The target was a polymerase nucleotidyl transferase domain-containing protein from Bacteroidota, possibly a single domain of the full protein.

Target sequence: MQKQENITNKIKEKVKNIDTMATVILYGSRARGDFKINSDWDILILTPEPVNFKTEEKFSYPLYELEWETGNIISVLVKSKQEWESPKYKVTPLYQNIKKEGIKL

The binder was a nanobody of 122 residues, numbered sequentially along its chain rather than by an antibody scheme.

Starting nanobody: QVQLVESGGGLVQAGGSLRLSCAASGLTVDDYTLGWFRQAPGKEREFVAAIDFLGGTDYADSVKGRFTISRDNSKNTQYLQMNSLKPEDTAVYYCAATLVWNGLRASDYAYWGQGTQVTVSS

The site on the target comprised strand residues T23, I25 and L46, helical residues K81, W84, E85, Y95 and I98 through E101, and the loop from G102 to K104. All structures and binding effects described here were computed, not measured at the bench. Each trial made substitutions in the running best, initially the starting nanobody, and was compared with it.

## Trial 1: F53->L, L54->T, V100->I

In the nanobody's CDR2, F53 lay against target T23, I25 and K104, and L54 against K81 and E85. In CDR3, V100 grazed target K100, G102 and I103. Replacing all three was predicted to impair binding severely. The variant could not be placed reliably, so its contacts offered no explanation, and it was dropped.

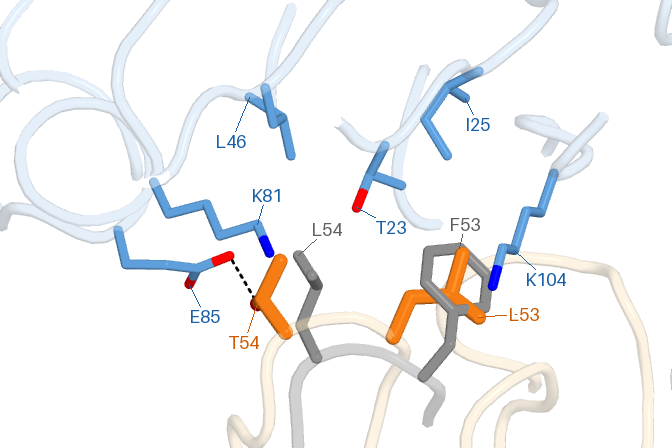
L54->T and F53->L near target T23, I25, K81, E85 and K104, with old side chains gray, new ones orange and target residues blue. Dashes in these pictures mark polar contacts in a single prediction; a bond that most other predictions lack is treated as absent in the text.

## Trial 2: F53->Y

This substitution added a hydroxyl to the binder ring resting on target T23, I25 and K104. The modelled interaction got much weaker, and phenylalanine stayed. Tyrosine retained only K104, suggesting that the strand surface could not accommodate a longer, polar-tipped ring in the same position.

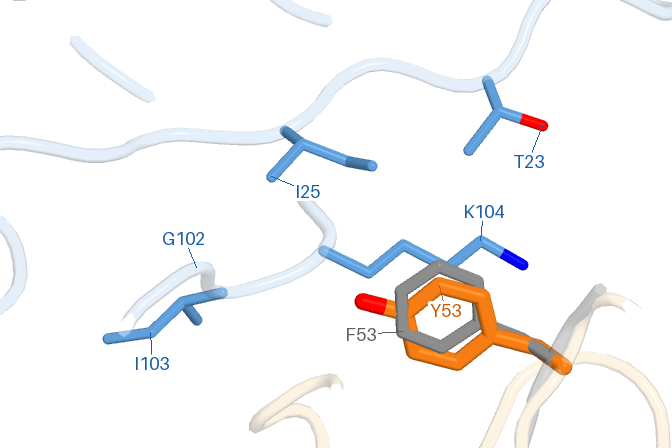
F53->Y beside target T23, I25 and K104.

## Trial 3: W101->V

Binder W101, in CDR3, contacted target I25, W84, I98 and K99 and formed a backbone-to-backbone hydrogen bond with G102. Shrinking it to valine left predicted binding essentially unchanged, so tryptophan remained.

Valine lost W84 and I98 but kept I25, K99 and the hydrogen bond. It also nestled against G102, while binder L99 gained packing with target K104. These gains may have offset the missing ring.

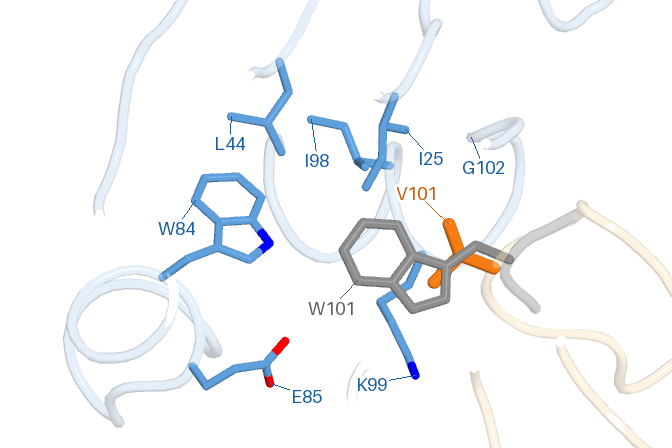
W101->V among target I25, W84, I98, K99 and G102.

## Trial 4: D31->Y, L99->Y, W101->T

Binder D31, in CDR1, formed a salt bridge with target K104, and L99, in CDR3, paired with that lysine's backbone. W101 sat among target I25, W84, I98 and K99. The combination was computed to be highly unfavorable and was discarded. No dependable binding arrangement emerged. Losing both a charge pair and hydrophobic bulk could have mattered, but the effects were inseparable.

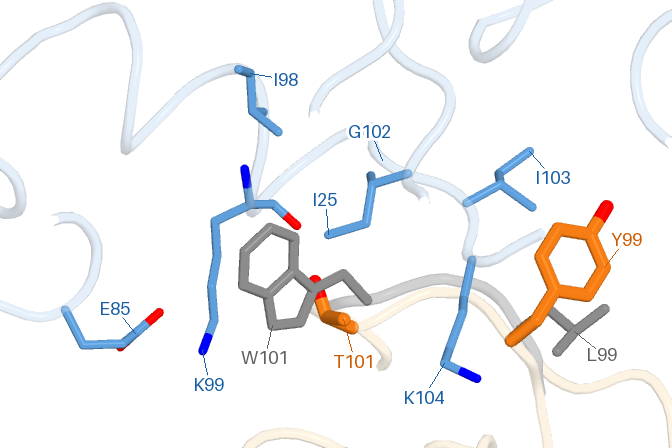
W101->T and L99->Y laid onto the earlier design's pose, near target I25, I98, K99 and K104.

## Trial 5: V100->R

Binder V100 made only glancing contact with target K100, G102 and I103. Arginine was predicted to boost binding, and this design became the running best.

R100 leaned against target I103, and neighboring W101 gained target Y95 and G102, although binder N102 lost its packing against target K99. No salt bridge appeared for the arginine, so its longer reach and a better-seated CDR3 were plausible explanations.

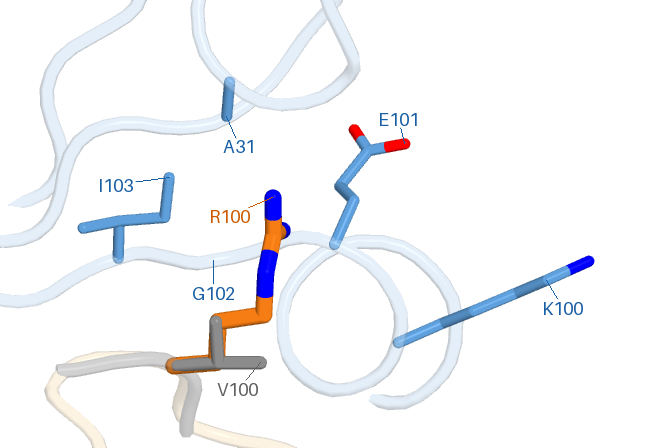
V100->R alongside target K100, E101, G102 and I103.

## Trial 6: F53->R

Arginine replaced the binder's aromatic ring over target T23, I25 and K104. Predicted binding diminished sharply, and the substitution was rejected. The model gave no trustworthy pose, though a flexible, positive side chain would probably have been a poor match for hydrophobic I25 and positive K104.

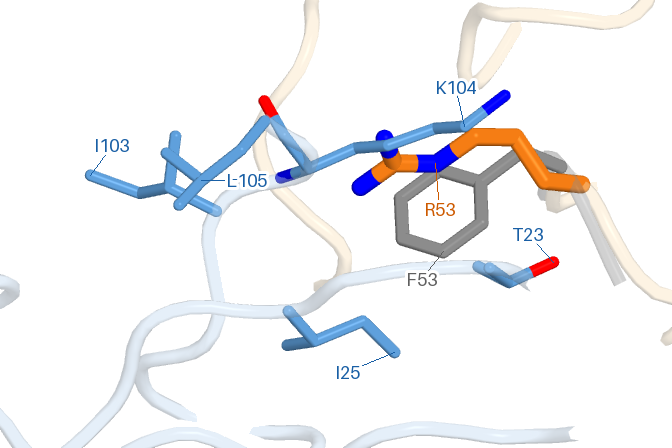
F53->R laid onto the earlier design's pose, near target T23, I25 and K104.

## Trial 7: L54->V

In the running best, binder L54 reached target L46 as well as K81 and E85. With valine, the modelled interaction got weaker, so leucine was kept. The shorter side chain still met K81 and E85 but missed L46, and binder W101 lost target Y95 and G102. Leucine's shape may have helped seat CDR3 as well as its own loop.

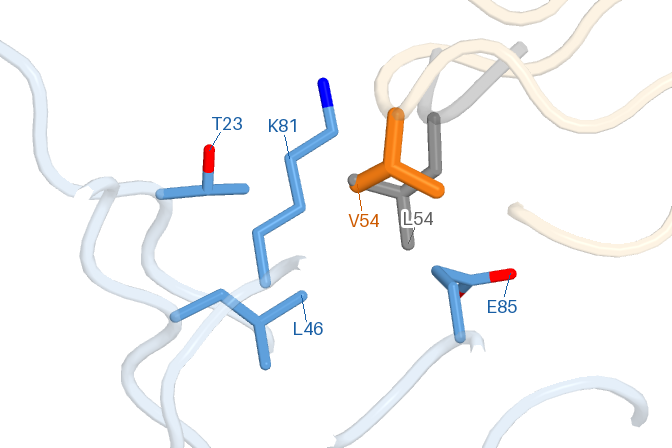
L54->V near target L46, K81 and E85.

## Trial 8: R100->E

This substitution reversed the charge of the binder residue lying against target I103. It was computed to be unfavorable, and arginine stayed. Glutamate merely brushed target G102 and I103. Like the original valine, it probably lacked the reach to pack well, although charge might also have contributed.

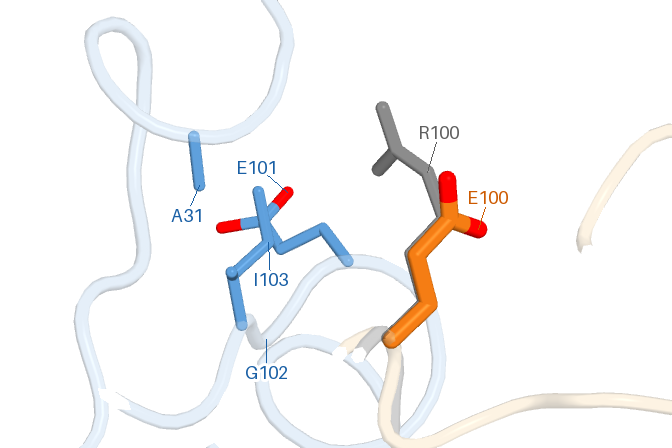
R100->E next to target E101, G102 and I103.

## Trial 9: L54->I

Binder L54, in contact with target L46, K81 and E85, was exchanged for its isomer. The exchange was predicted to impair binding and was not kept.

Isoleucine preserved those contacts and added a backbone hydrogen bond to K81. Elsewhere, however, binder D58 lost its salt bridge with target K99, and W101 lost target W84 and Y95. Branching nearer the backbone, as in valine, may have shifted the nanobody at CDR3's expense.

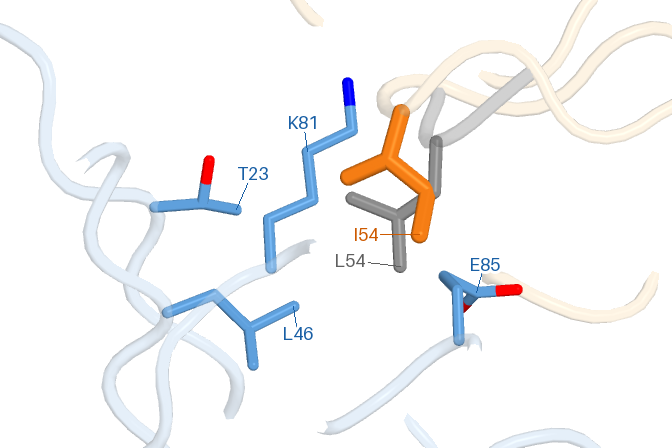
L54->I beside target L46, K81 and E85.

## Trial 10: L54->N, D58->L, L99->G

Binder L54 touched target L46, K81 and E85, D58 in CDR2 formed a salt bridge with target K99, and L99 bonded to the backbone of target K104. The modelled interaction got far weaker, and the running best stood. The variant's placement was too uncertain to interpret. Lost hydrophobic packing, a missing charge and a more flexible CDR3 were all possible causes.

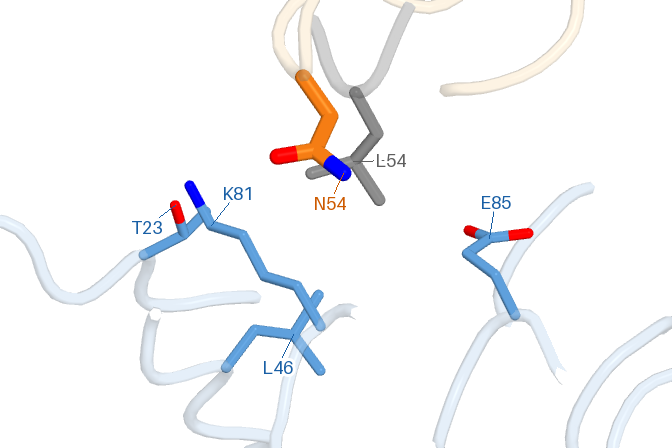
L54->N near target T23, L46, K81 and E85.

## Trial 11: F53->Y, L54->V, N102->E

Binder F53 covered target T23, I25 and K104, while L54 met L46, K81 and E85. N102, in CDR3, paired with the backbone of target K99 and rested against K100. Together the substitutions were predicted to diminish binding greatly, and the variant was set aside.

Y53 lost target T23 and V54 retained only E85, whereas E102 added packing against K99. Binder D52 lost its salt bridge with target K99, and W101 traded target Y95 for L44. Both CDR2 substitutions had been unfavorable alone, making them the likely cause.

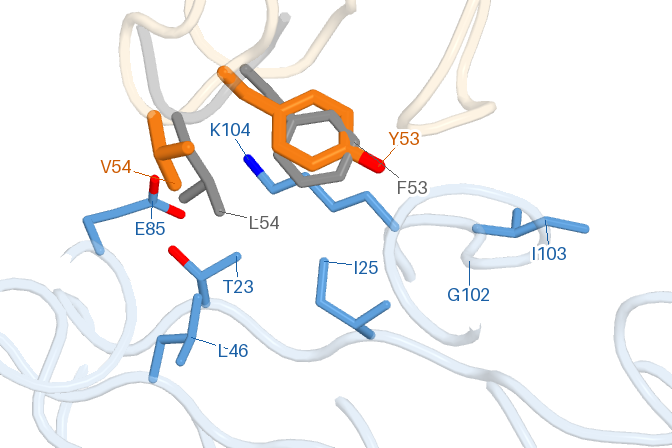
F53->Y and L54->V near target T23, I25, L46, E85 and K104.

## Trial 12: N102->E

Here only binder N102 changed, beside target K100 and backbone-bonded to K99. Glutamate was predicted to improve binding and entered the running best.

E102 kept the hydrogen bond and lay against both lysines. Its length and negative charge probably suited them, although it formed no salt bridge and binder D52 lost its own with target K99. The previous trial had evidently masked a useful substitution.

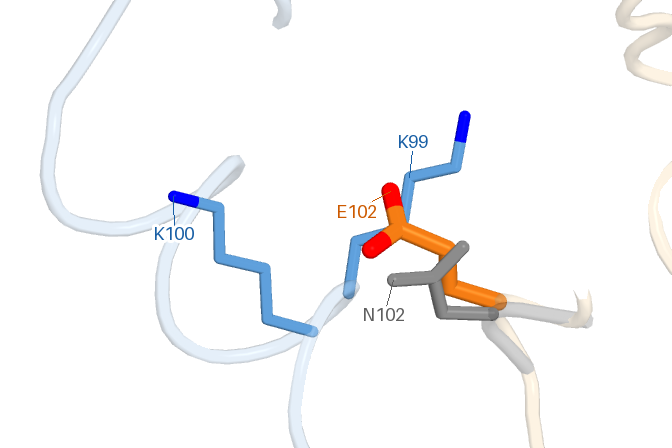
N102->E beside target K99 and K100.

## Trial 13: D30->S, D58->E, W101->Y

Binder D30, in CDR1, had no persistent target contact, and D58 formed a salt bridge with target K99. W101 touched target I25, W84, Y95, I98, K99 and G102. The modelled interaction got stronger, and all three substitutions were carried forward.

Y101 gave up Y95 but hydrogen-bonded to W84, while keeping the other packing and the backbone bond to G102. Neither S30 nor E58 engaged the target consistently, and binder D52 regained its salt bridge with target K99. Tyrosine's new bond was a plausible contributor, but no substitution could be credited individually.

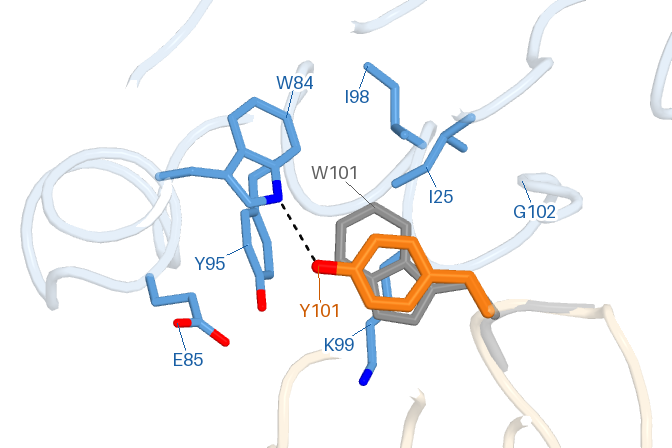
W101->Y among target I25, W84, Y95, I98, K99 and G102.

## Trial 14: L99->K

Binder L99 now both rested against target K104 and paired with its backbone. Lysine was computed to be roughly neutral, so leucine remained. The new side chain preserved both interactions but brought positive charge near target K12 and K104. The backbone pairing, which did not require leucine, may have mattered more than this repulsion.

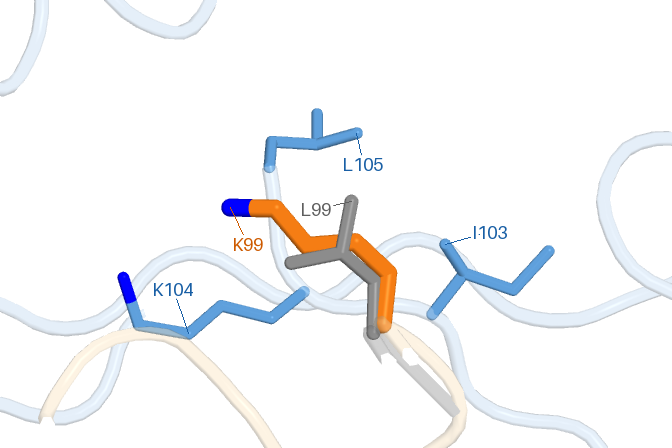
L99->K alongside target I103, K104 and L105.

## Trial 15: L54->E

By this point binder L54 contacted target T23, L46 and E85. Glutamate was predicted to diminish binding and was not adopted. It hydrogen-bonded to T23, touched L46 and formed a salt bridge with K81, but also sat close to negative E85. Repulsion and the cost of shielding a charge from water probably outweighed the new bonds.

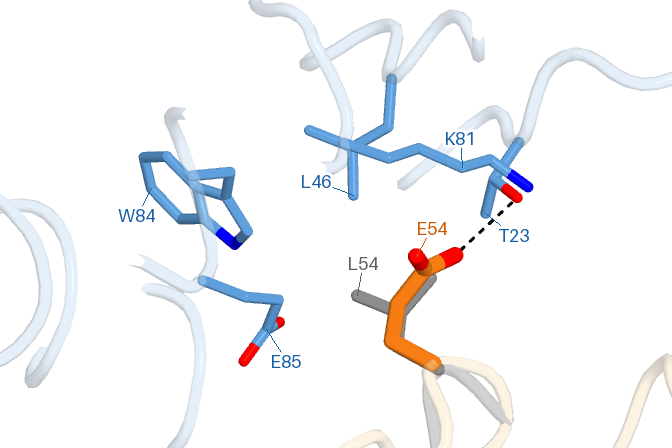
L54->E among target T23, L46, K81 and E85.

## Trial 16: F53->S, G55->E, L99->T

Binder F53 lay over target T23, I25 and K104, G55 in CDR2 had no lasting contact, and L99 packed and backbone-paired with target K104. The set was computed to be strongly unfavorable and was dropped.

S53 retained only K104, E55 found no steady partner, and T99 kept the backbone bond without the packing. Binder L54 picked up target K81. Uncovering T23 and I25 was a likely cost, as with F53->Y, though it was not isolated here.

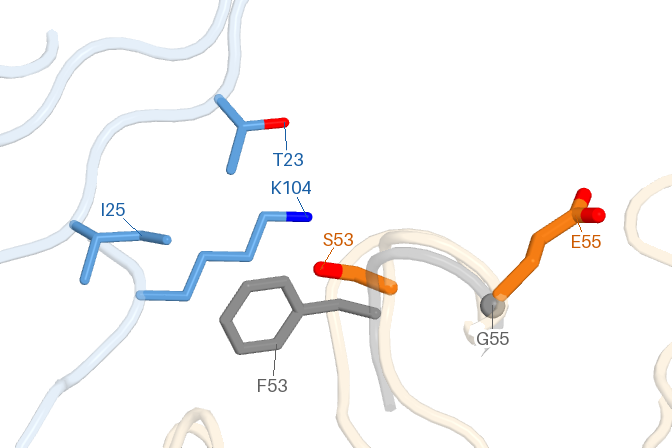
F53->S and G55->E near target T23, I25 and K104.

## Trial 17: Y101->I

Binder Y101 contacted target I25, I98, K99 and G102 and hydrogen-bonded to W84. Isoleucine was predicted to impair binding, so tyrosine stayed.

I101 kept that packing and the backbone bond to G102 but could not hydrogen-bond to W84. Binder E102 lost packing with target K99, while R100 regained it with target I103. Since valine had matched tryptophan earlier, tyrosine's advantage probably came from its well-placed hydroxyl more than from aromatic bulk.

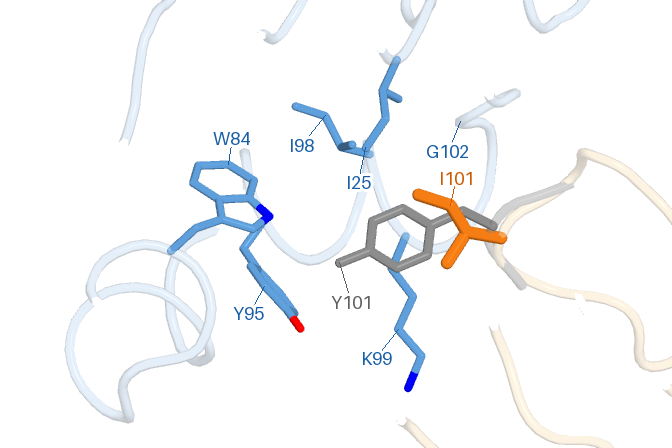
Y101->I among target I25, W84, I98, K99 and G102.

## Trial 18: L54->V, R100->E, Y101->L

Binder L54 touched target T23, L46 and E85, and R100 only skimmed target E101, G102 and I103. Y101 sat against target I25, I98, K99 and G102, bonded to W84. The modelled interaction got much weaker, and the running best was retained.

V54 and E100 made only marginal contact, L101 lost target I25 and the W84 bond, and binder E102 lost packing with target K99. The first two substitutions had each been unfavorable alone, so losses across both loops probably accumulated.

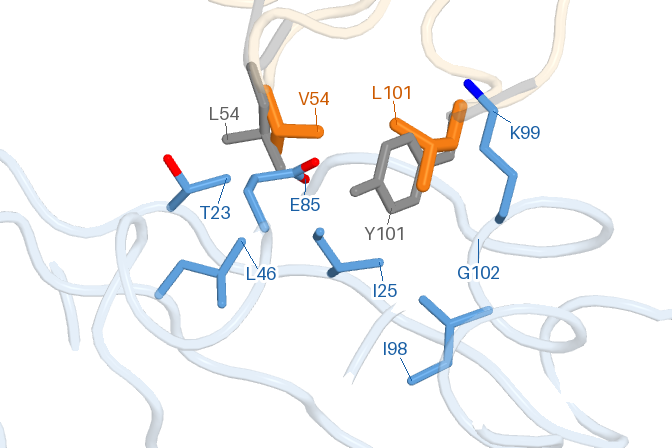
Y101->L and L54->V near target I25, L46, E85, I98, K99 and G102.

## The resulting design

The best design came from trial 13 and carried D30->S, D58->E, V100->R, W101->Y and N102->E. It was predicted to bind far better than the starting nanobody, with a confidently modelled interface.

Final nanobody: QVQLVESGGGLVQAGGSLRLSCAASGLTVSDYTLGWFRQAPGKEREFVAAIDFLGGTEYADSVKGRFTISRDNSKNTQYLQMNSLKPEDTAVYYCAATLRYEGLRASDYAYWGQGTQVTVSS

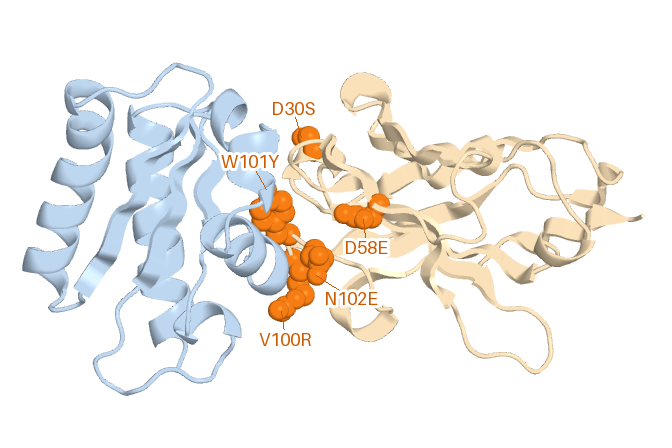
The whole final complex, with the target pale blue, the binder pale orange and side chains that differ from the start as orange spheres.

In CDR2, the predictions favored precisely shaped hydrophobic side chains: phenylalanine at binder position 53 over target T23, I25 and K104, and leucine at 54 against T23, L46 and E85. They argued against tyrosine or arginine at 53, and against valine, isoleucine or glutamate at 54, even where new polar bonds formed.

In CDR3, they favored a backbone paired with the target's, through binder 99 with K104, 101 with G102 and 102 with K99. Position 99 tolerated leucine or lysine. Arginine was preferred to valine or glutamate at 100, although its contact was marginal in the final model. At 101, tyrosine able to hydrogen-bond to target W84 was preferred to isoleucine.

Around the target's lysines, the favored design placed acidic side chains: binder E102 against K99 and K100, with D52 and D31 forming salt bridges to K99 and K104, respectively. Of these, only the glutamate was tested in isolation.